Student: What chemical problem does this site pose for a binder?

Tutor: The target, an acyl-CoA thioesterase from Burkholderia ubonensis, offers an exposed strand edge where greasy side chains mingle with charged ones. A binder must satisfy backbone hydrogen bonds and cover nonpolar patches without stranding a charge. All the structures and effects on binding here are computed, not measured.

Student: The target sequence is: MKQGTILNISRRLVMSKDLNGSHRLFGGTILSWIDEQAYVEAISLLDADNVVTRYISEVEFISGAKVGDVVEVRTVFCKTGRTSITLKVEVFNFTTQKVIATANEVVMVNVDKSGLPLMCKQPHPSVNNDAS

The starting minibinder, our first template, is: DEDEVEREIRAFSAVVRRARDRNPDPRQREAMDDLLRALRSPPPNVPDVRPRPARDGAIALEFTENGQRISFIFSPEALAAAQ

This is the structural model for those sequences.
């Protein structure tokens, strides 16, 4: 898989519990969306039974959302390591067409039932990508 | 295989429709209408709409829009409201 490949896109409705008392998105809610998206992508790409979040980079919170807005979360493949995958995650307000937040590095680690890192055997070979 | 996919689409459409009917917010209703439209008009070869479990009891409904794979995620709160 090439660095920079756009992966799955998820969408969800902003619910009243996602907002604070001033009707603005909680930063913790945005981080949970980032973490959830990265989790799902990591499970799929690593063919893992479970993954844990090791690292979420600095997140810039650029704009907000209101109840009823559709929020779109996008993942971009960065790289794989021996036990991990690194993703970029962007949170986009599909309704207002503005970026809500971006995390440039999210590192998910493949783990066993005890929570210890499992080595990925090999990154996917790139032979399938030669077909232009 | 098509019969199983069609049954799942029908069942999930019912969940979405119930959640939509109980939601007073027009933007949330519009997003659910978009999802219902996608469920009724699957791609010509094979419907690419299937529910999957997500974290913390949510359900993701995966479909294709303009060549891009999209997942719409329903929180446990939204699912409970639809039940």
């Amino acid at each position: 898989m090439k660095q920079g490949t756009i992966l799955n896109i998820s969408r969800r409705l902003v619910m009243s519990k996602d907002l604070n008392g001033s009707h603005r998105l909680f930063g913790g809610t945005i981080l949970s969306w980032i973490d959830e998206q990265a989790y799902v992508e990591a499970i799929s790409l690593l063919d893992a039974d479970n993954v844990v979040t090791r690292y979420i980079s600095e997140v810039e919170f650029i704009s907000g959302a209101k109840v009823g807005d559709v929020v779109e979360v996008r993942t971009v493949f960065c790289k794989t390591g021996r036990t991990s995958i690194t993703l970029k995650v962007e949170v986009f307000n599909f309704t207002t067409q503005k970026v809500i937040a971006t995390a440039n590095e999210v590192v998910m680690v493949n783990v066993d039932k005890s929570g210890l890192p499992l080595m990925c055997k090999q990154p996917h070979p790139s032979v399938n990508n030669d077909a232009s | 295989d098509e019969d199983e996919v069609e049954r799942e689409i029908r069942a999930f459409s019912a969940v979405v429709r119930r959640a939509r009917d109980r939601n007073p917010d027009p933007r949330q209703r519009e997003a659910m209408d978009d999802l219902l439209r996608a469920l009724r008009s699957p791609p010509p070869n094979v419907p690419d709409v299937r529910p999957r479990p997500a974290r913390d009891g949510a359900i993701a409904l995966e479909f294709t829009e303009n060549g891009q794979r999209i997942s719409f995620i329903f929180s446990p709160e939204a699912l409970a409201a639809a039940q």

How do they meet?

Tutor: The binder's third strand pairs with the target's edge, Arg69 and Ser71 bonding through their backbones to target Ile9, and Ser71 and Ile73 to target Arg11. Its second and third helices also reach the target.

Student: What about R27T with Q28Y, in the second helix?

Tutor: Binder Arg27 grazes target Gly68, while Gln28 rests on Gly68 and hydrogen-bonds to the backbone of target Val14. Predicted affinity is essentially unchanged, so the template stays. Thr27 only skims the surface, and Tyr28 lies against target Val67 and Gly68 without the hydrogen bond. New packing may offset the lost bond.

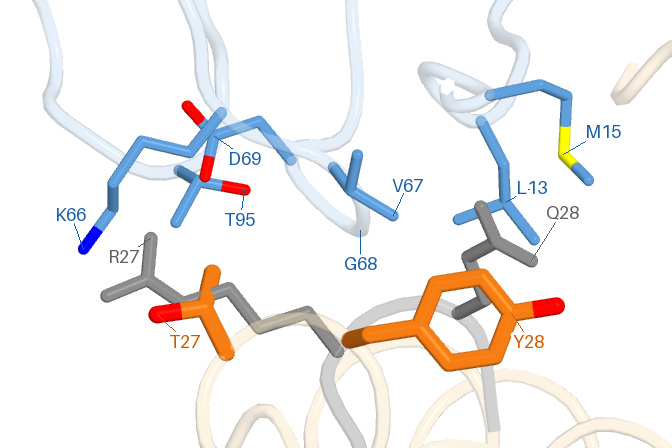
R27T and Q28Y near target Lys66, Val67, Gly68 and Thr95, with old side chains gray, new ones orange and target residues blue. These views use one predicted model apiece and draw its polar contacts as dashes; some don't hold up in repeat predictions, and the text doesn't count them.

Student: And E62P, in the second strand?

Tutor: Binder Glu62 has no lasting contact with the target. The variant performs about the same in silico and is not kept. Proline makes no contact either, and binder Ser71 loses its packing against target Ser10, apparently at little cost.

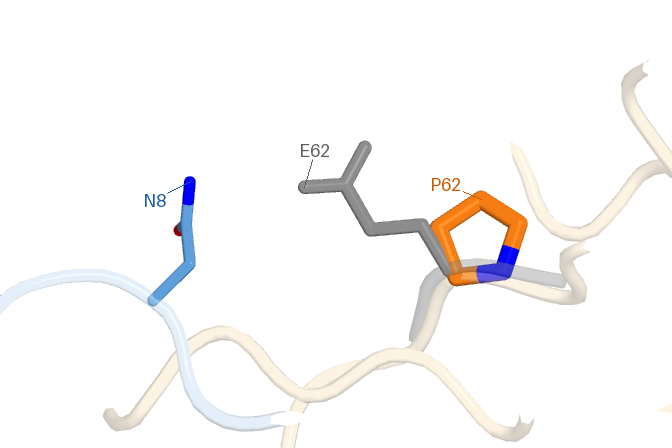
E62P, with target Asn8.

Student: What do D25E and D48A do together?

Tutor: Both are loop positions in the binder, where Asp25 leans on target Val67 and Asp48 touches nothing consistently. Predicted affinity increases, and this becomes the template. Neither new residue holds a steady contact, so the contacts do not explain the gain, and neither substitution can be credited alone.

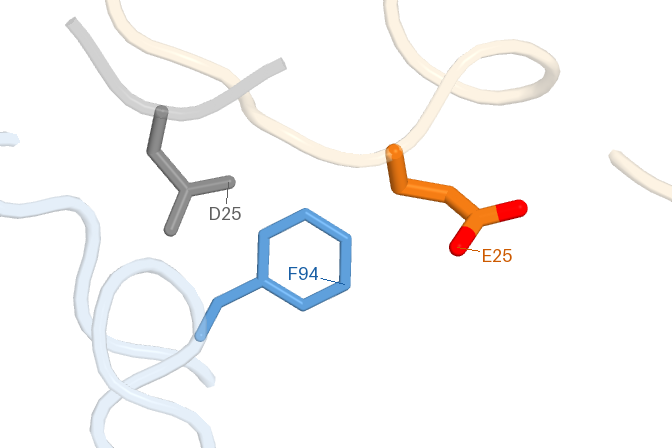
D25E near target Phe94, with the old binder laid onto the new pose.

Student: How does F72Q with A81V fare?

Tutor: Binder Phe72, in the pairing strand, nestles against target Arg11, Arg12, Leu13 and Val70, while Ala81, in the third helix, brushes target Met15. The pair underperforms in silico, and no reliable binding arrangement emerges. Trading a broad aromatic ring for a polar amide plausibly uncovers a nonpolar patch, although Val81 could contribute.

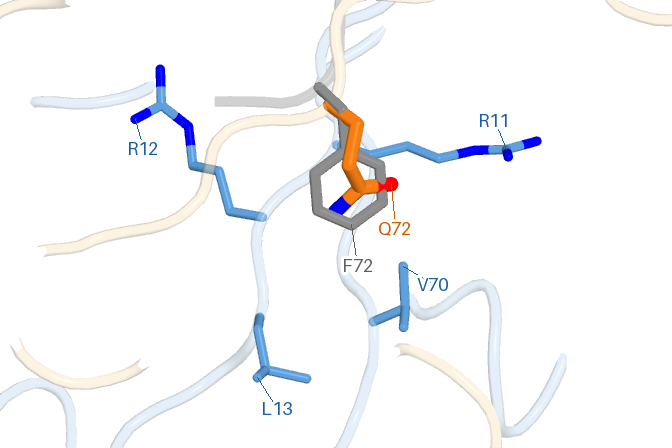
F72Q among target Arg11, Arg12, Leu13 and Val70.

Student: What happens with I70L, in the same strand?

Tutor: Binder Ile70 lies against target Ile9 and Arg11. This substitution is expected to reduce affinity. Leucine retains only Ile9, and the binder shifts, its Arg55 meeting target Glu36 and its Ser71 leaving target Ser10. Isoleucine branches next to the backbone, which suits strands and may direct its carbons toward the arginine's stem.

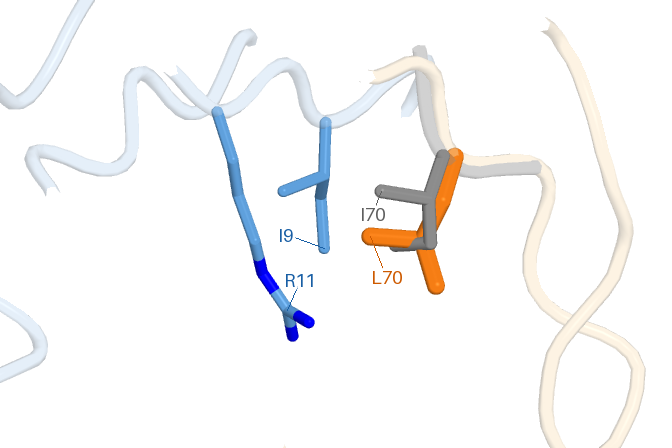
I70L beside target Ile9 and Arg11.

Student: What about S75T, in the loop after that strand?

Tutor: Binder Ser75 makes only glancing contact with target Met15. With threonine, predicted affinity decreases. The contact remains just as faint, so it offers no explanation. Perhaps the added methyl group is awkward for the loop.

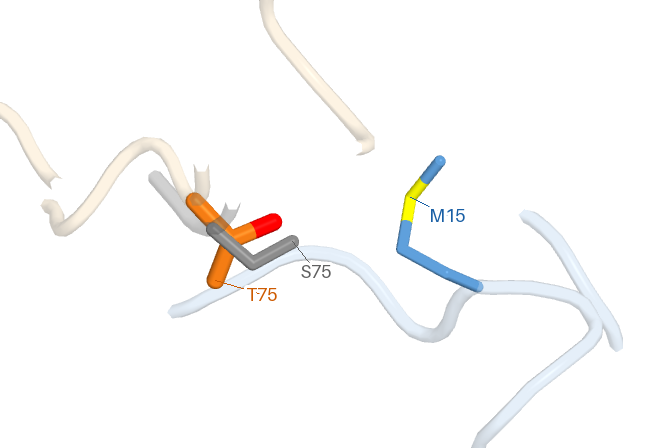
S75T near target Met15.

Student: And E65D?

Tutor: Binder Glu65, in the second strand, forms a salt bridge with target Arg11. The aspartate variant underperforms in silico. Its placement is uncertain, but aspartate carries the same charge on a chain one carbon shorter, so it may fail to reach the arginine.

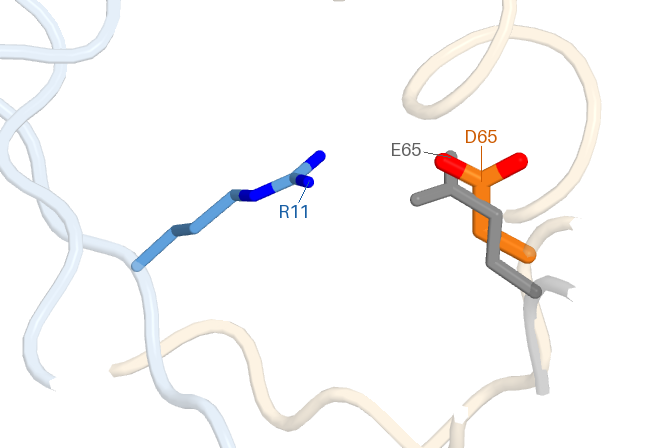
E65D beside target Arg11.

Student: What does I73V do?

Tutor: Binder Ile73 shares a backbone hydrogen bond with target Arg11 and rests against target Arg12. Predicted affinity decreases, and the complex is too uncertain to read. Valine can make the same backbone bond and also favors strands, so the likelier cause is a smaller packing surface.

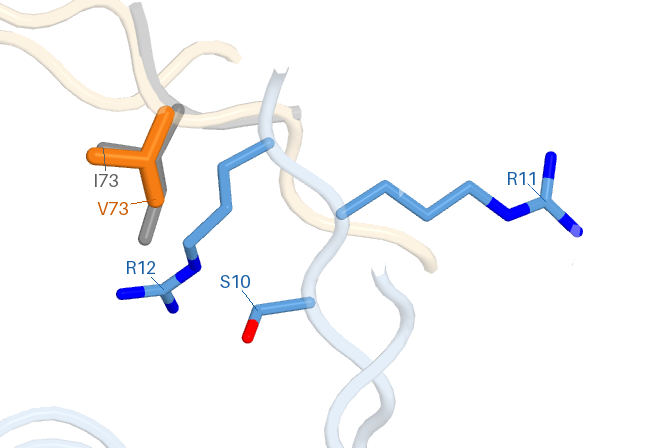
I73V with target Ser10, Arg11 and Arg12.

Student: How about R55N combined with Q68E?

Tutor: Binder Arg55, in the first strand, now only grazes target Glu36 and Tyr39. Gln68, in the pairing strand, hydrogen-bonds to the backbone of target Leu7 and lies on Ile9. Together the substitutions are expected to reduce affinity, and they leave no dependable pose. Glutamate cannot donate a hydrogen bond as glutamine can, but losing the arginine's charge might matter too.

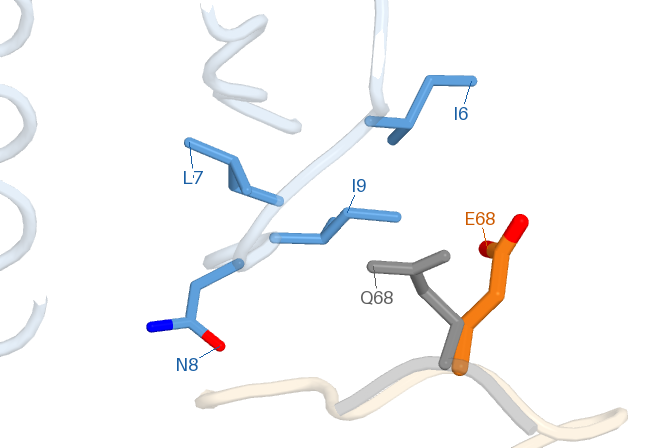
Q68E beside target Ile6, Leu7, Asn8 and Ile9.

Student: And Q68V alone?

Tutor: This replaces the same glutamine, with its hold on target Leu7 and Ile9. Predicted affinity decreases sharply, and the binder finds no convincing position. Valine is short and has no polar group. Both replacements lack the amide, which suggests that it helps fasten this end of the strand.

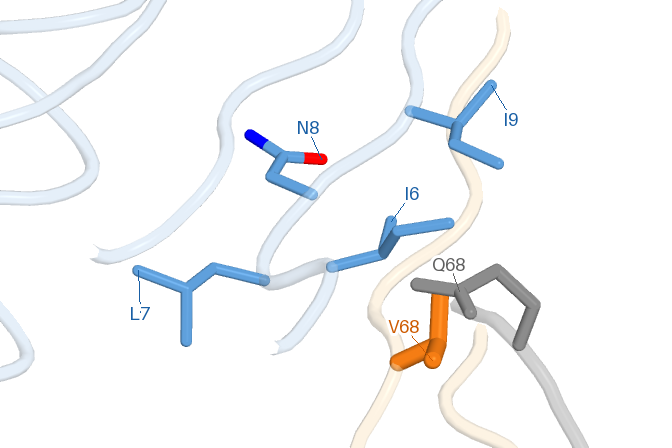
Q68V along target Ile6, Leu7, Asn8 and Ile9.

Student: What comes of S75Q?

Tutor: The template still has Ser75 at the fringe of target Met15. Glutamine underperforms in silico and gives no trustworthy contacts to inspect. Since threonine also does worse, the loop may prefer a small residue.

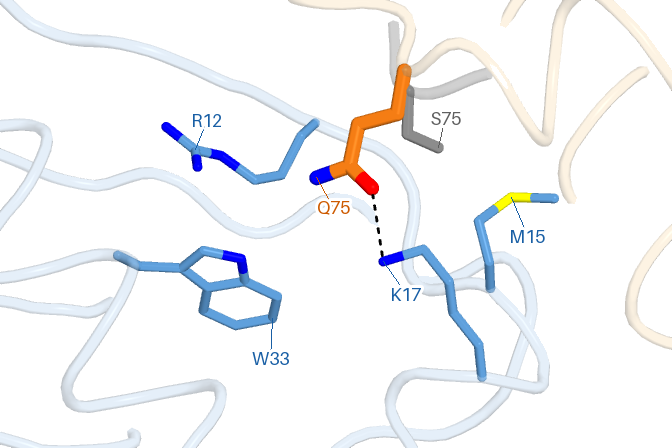
S75Q near target Arg12, Met15, Lys17 and Trp33.

Student: What about Q28A, back in the second helix?

Tutor: In the current template, binder Gln28 sits against target Phe94. Predicted affinity increases greatly, making this the new template. Alanine only brushes target Gly68, Val70 and Thr95, but the binder repositions. Its Asn23 now lies against target Gly68 and hydrogen-bonds to that backbone, and its Glu25 forms a salt bridge with target Lys66, while its Ile70 leaves target Ile9. Removing bulk probably lets the helix and preceding loop settle better, which tyrosine would not have allowed.

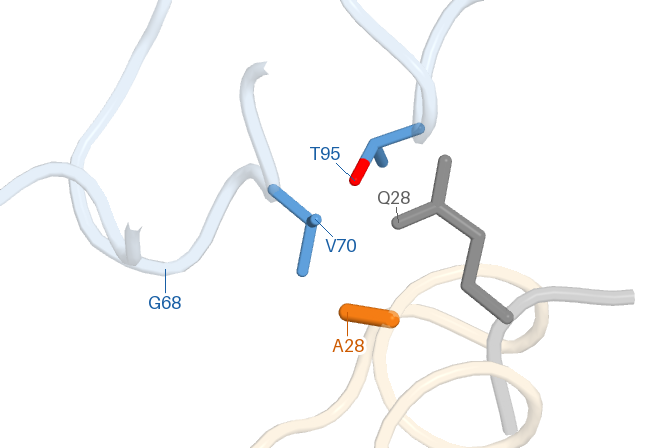
Q28A near target Gly68, Val70 and Thr95, with the old binder laid onto the new pose.

Student: How does E77L turn out?

Tutor: Binder Glu77, in the third helix, lies against target Met15 and Lys17. Leucine underperforms by a wide margin in silico, with no credible pose. Glutamate may suit this mixed surface by offering carbons to the methionine and a negative charge near the lysine, though no salt bridge is evident.

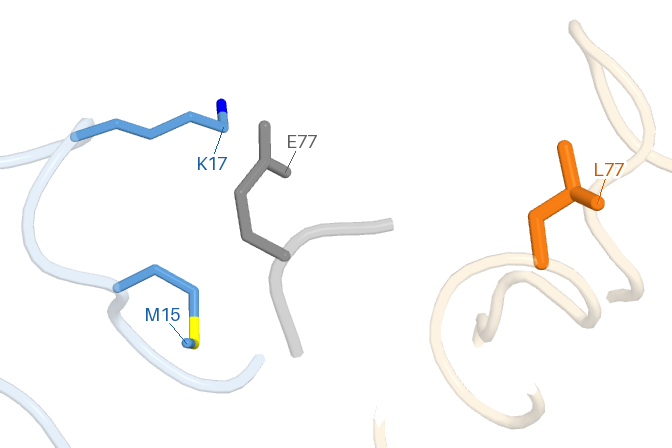
E77L near target Met15 and Lys17, with the variant laid onto the earlier design's pose.

Student: And A28S with F74L?

Tutor: Binder Ala28 lightly touches target Gly68, Val70 and Thr95, and Phe74, in the pairing strand, covers target Leu13. Predicted affinity hardly moves, so the template stands. Ser28 hydrogen-bonds to Thr95 and the Gly68 backbone, while Leu74 has no steady contact. A gain and a loss may cancel, or both may be minor. Serine is at least small enough to fit the idea that this position needs little bulk.

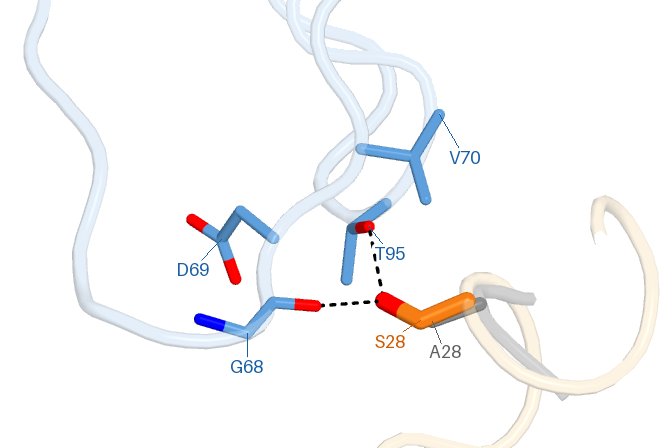
A28S among target Gly68, Asp69, Val70 and Thr95.

Student: What about A78R, in the third helix?

Tutor: Binder Ala78 tucks against target Met15. The substitution is expected to reduce affinity severely. No reliable structure shows why, but a long, positive side chain could crowd the methionine and repel nearby target Lys17.

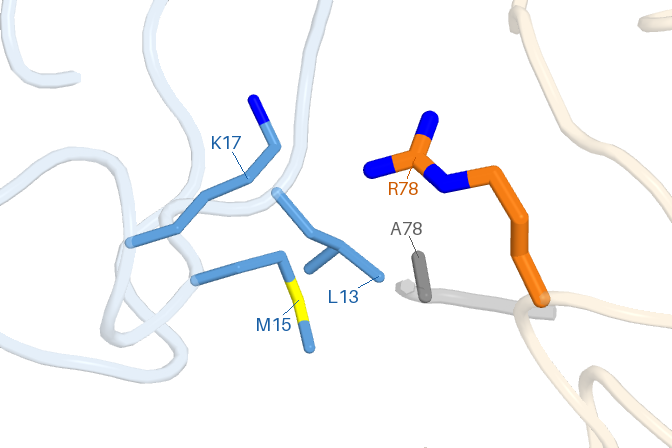
A78R near target Leu13, Met15 and Lys17, with the variant laid onto the earlier design's pose.

Student: What does E62P do on the present template?

Tutor: Binder Glu62 still has no steady partner on the target. This time the variant outperforms the template in silico and is kept. Proline remains out of contact, while packing on target Ser10 passes from binder Ser71 to Ile73. Proline restricts the backbone and might subtly adjust the sheet, though the contacts do not settle this. Its earlier neutral result suggests that its effect depends on the substitutions adopted since.

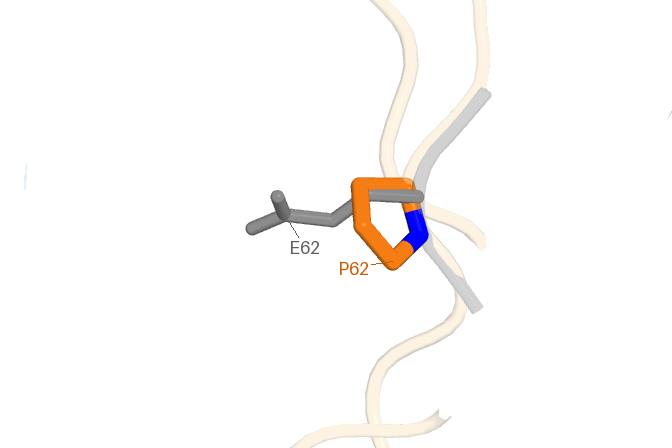
E62P, with no target residue close enough to be drawn.

Student: Which design is best overall?

Tutor: The one carrying D25E, Q28A, D48A and E62P, which far outperforms the start in silico and has a confidently predicted interface. Its sequence is: DEDEVEREIRAFSAVVRRARDRNPEPRAREAMDDLLRALRSPPPNVPAVRPRPARDGAIALPFTENGQRISFIFSPEALAAAQ

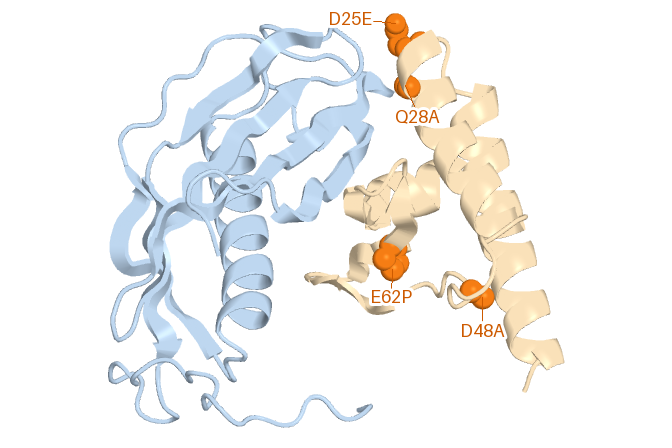
The final complex, with the target pale blue, the binder pale orange and side chains that differ from the start as orange spheres.

Student: So what does this target want from a binder?

Tutor: The predictions favor a strand paired with the backbone of target Ile9 and Arg11. Along it, they favor a glutamine at binder position 68 to reach the target Leu7 backbone, and isoleucines at 70 and 73 against target Arg11 and Arg12. An aromatic ring at 72, over target Leu13 and Val70, also looks useful, though it was only changed alongside another residue. From the neighboring strand, binder Glu65 supplies a long acidic partner for target Arg11.

On one flank, they favor a small residue at binder position 28, with Asn23 meeting target Gly68 and Glu25 meeting target Lys66. On the other, around target Met15 and Lys17, they favor binder Ser75, Glu77 and Ala78. Away from the target, proline at 62 helps in this setting.

The changes to avoid are shortening the side chains at binder positions 65 and 73, removing the amide at 68 or the acid at 77, and adding bulk at 75 or 78. Even substitutions as mild as isoleucine to leucine can lower predicted affinity along this strand edge.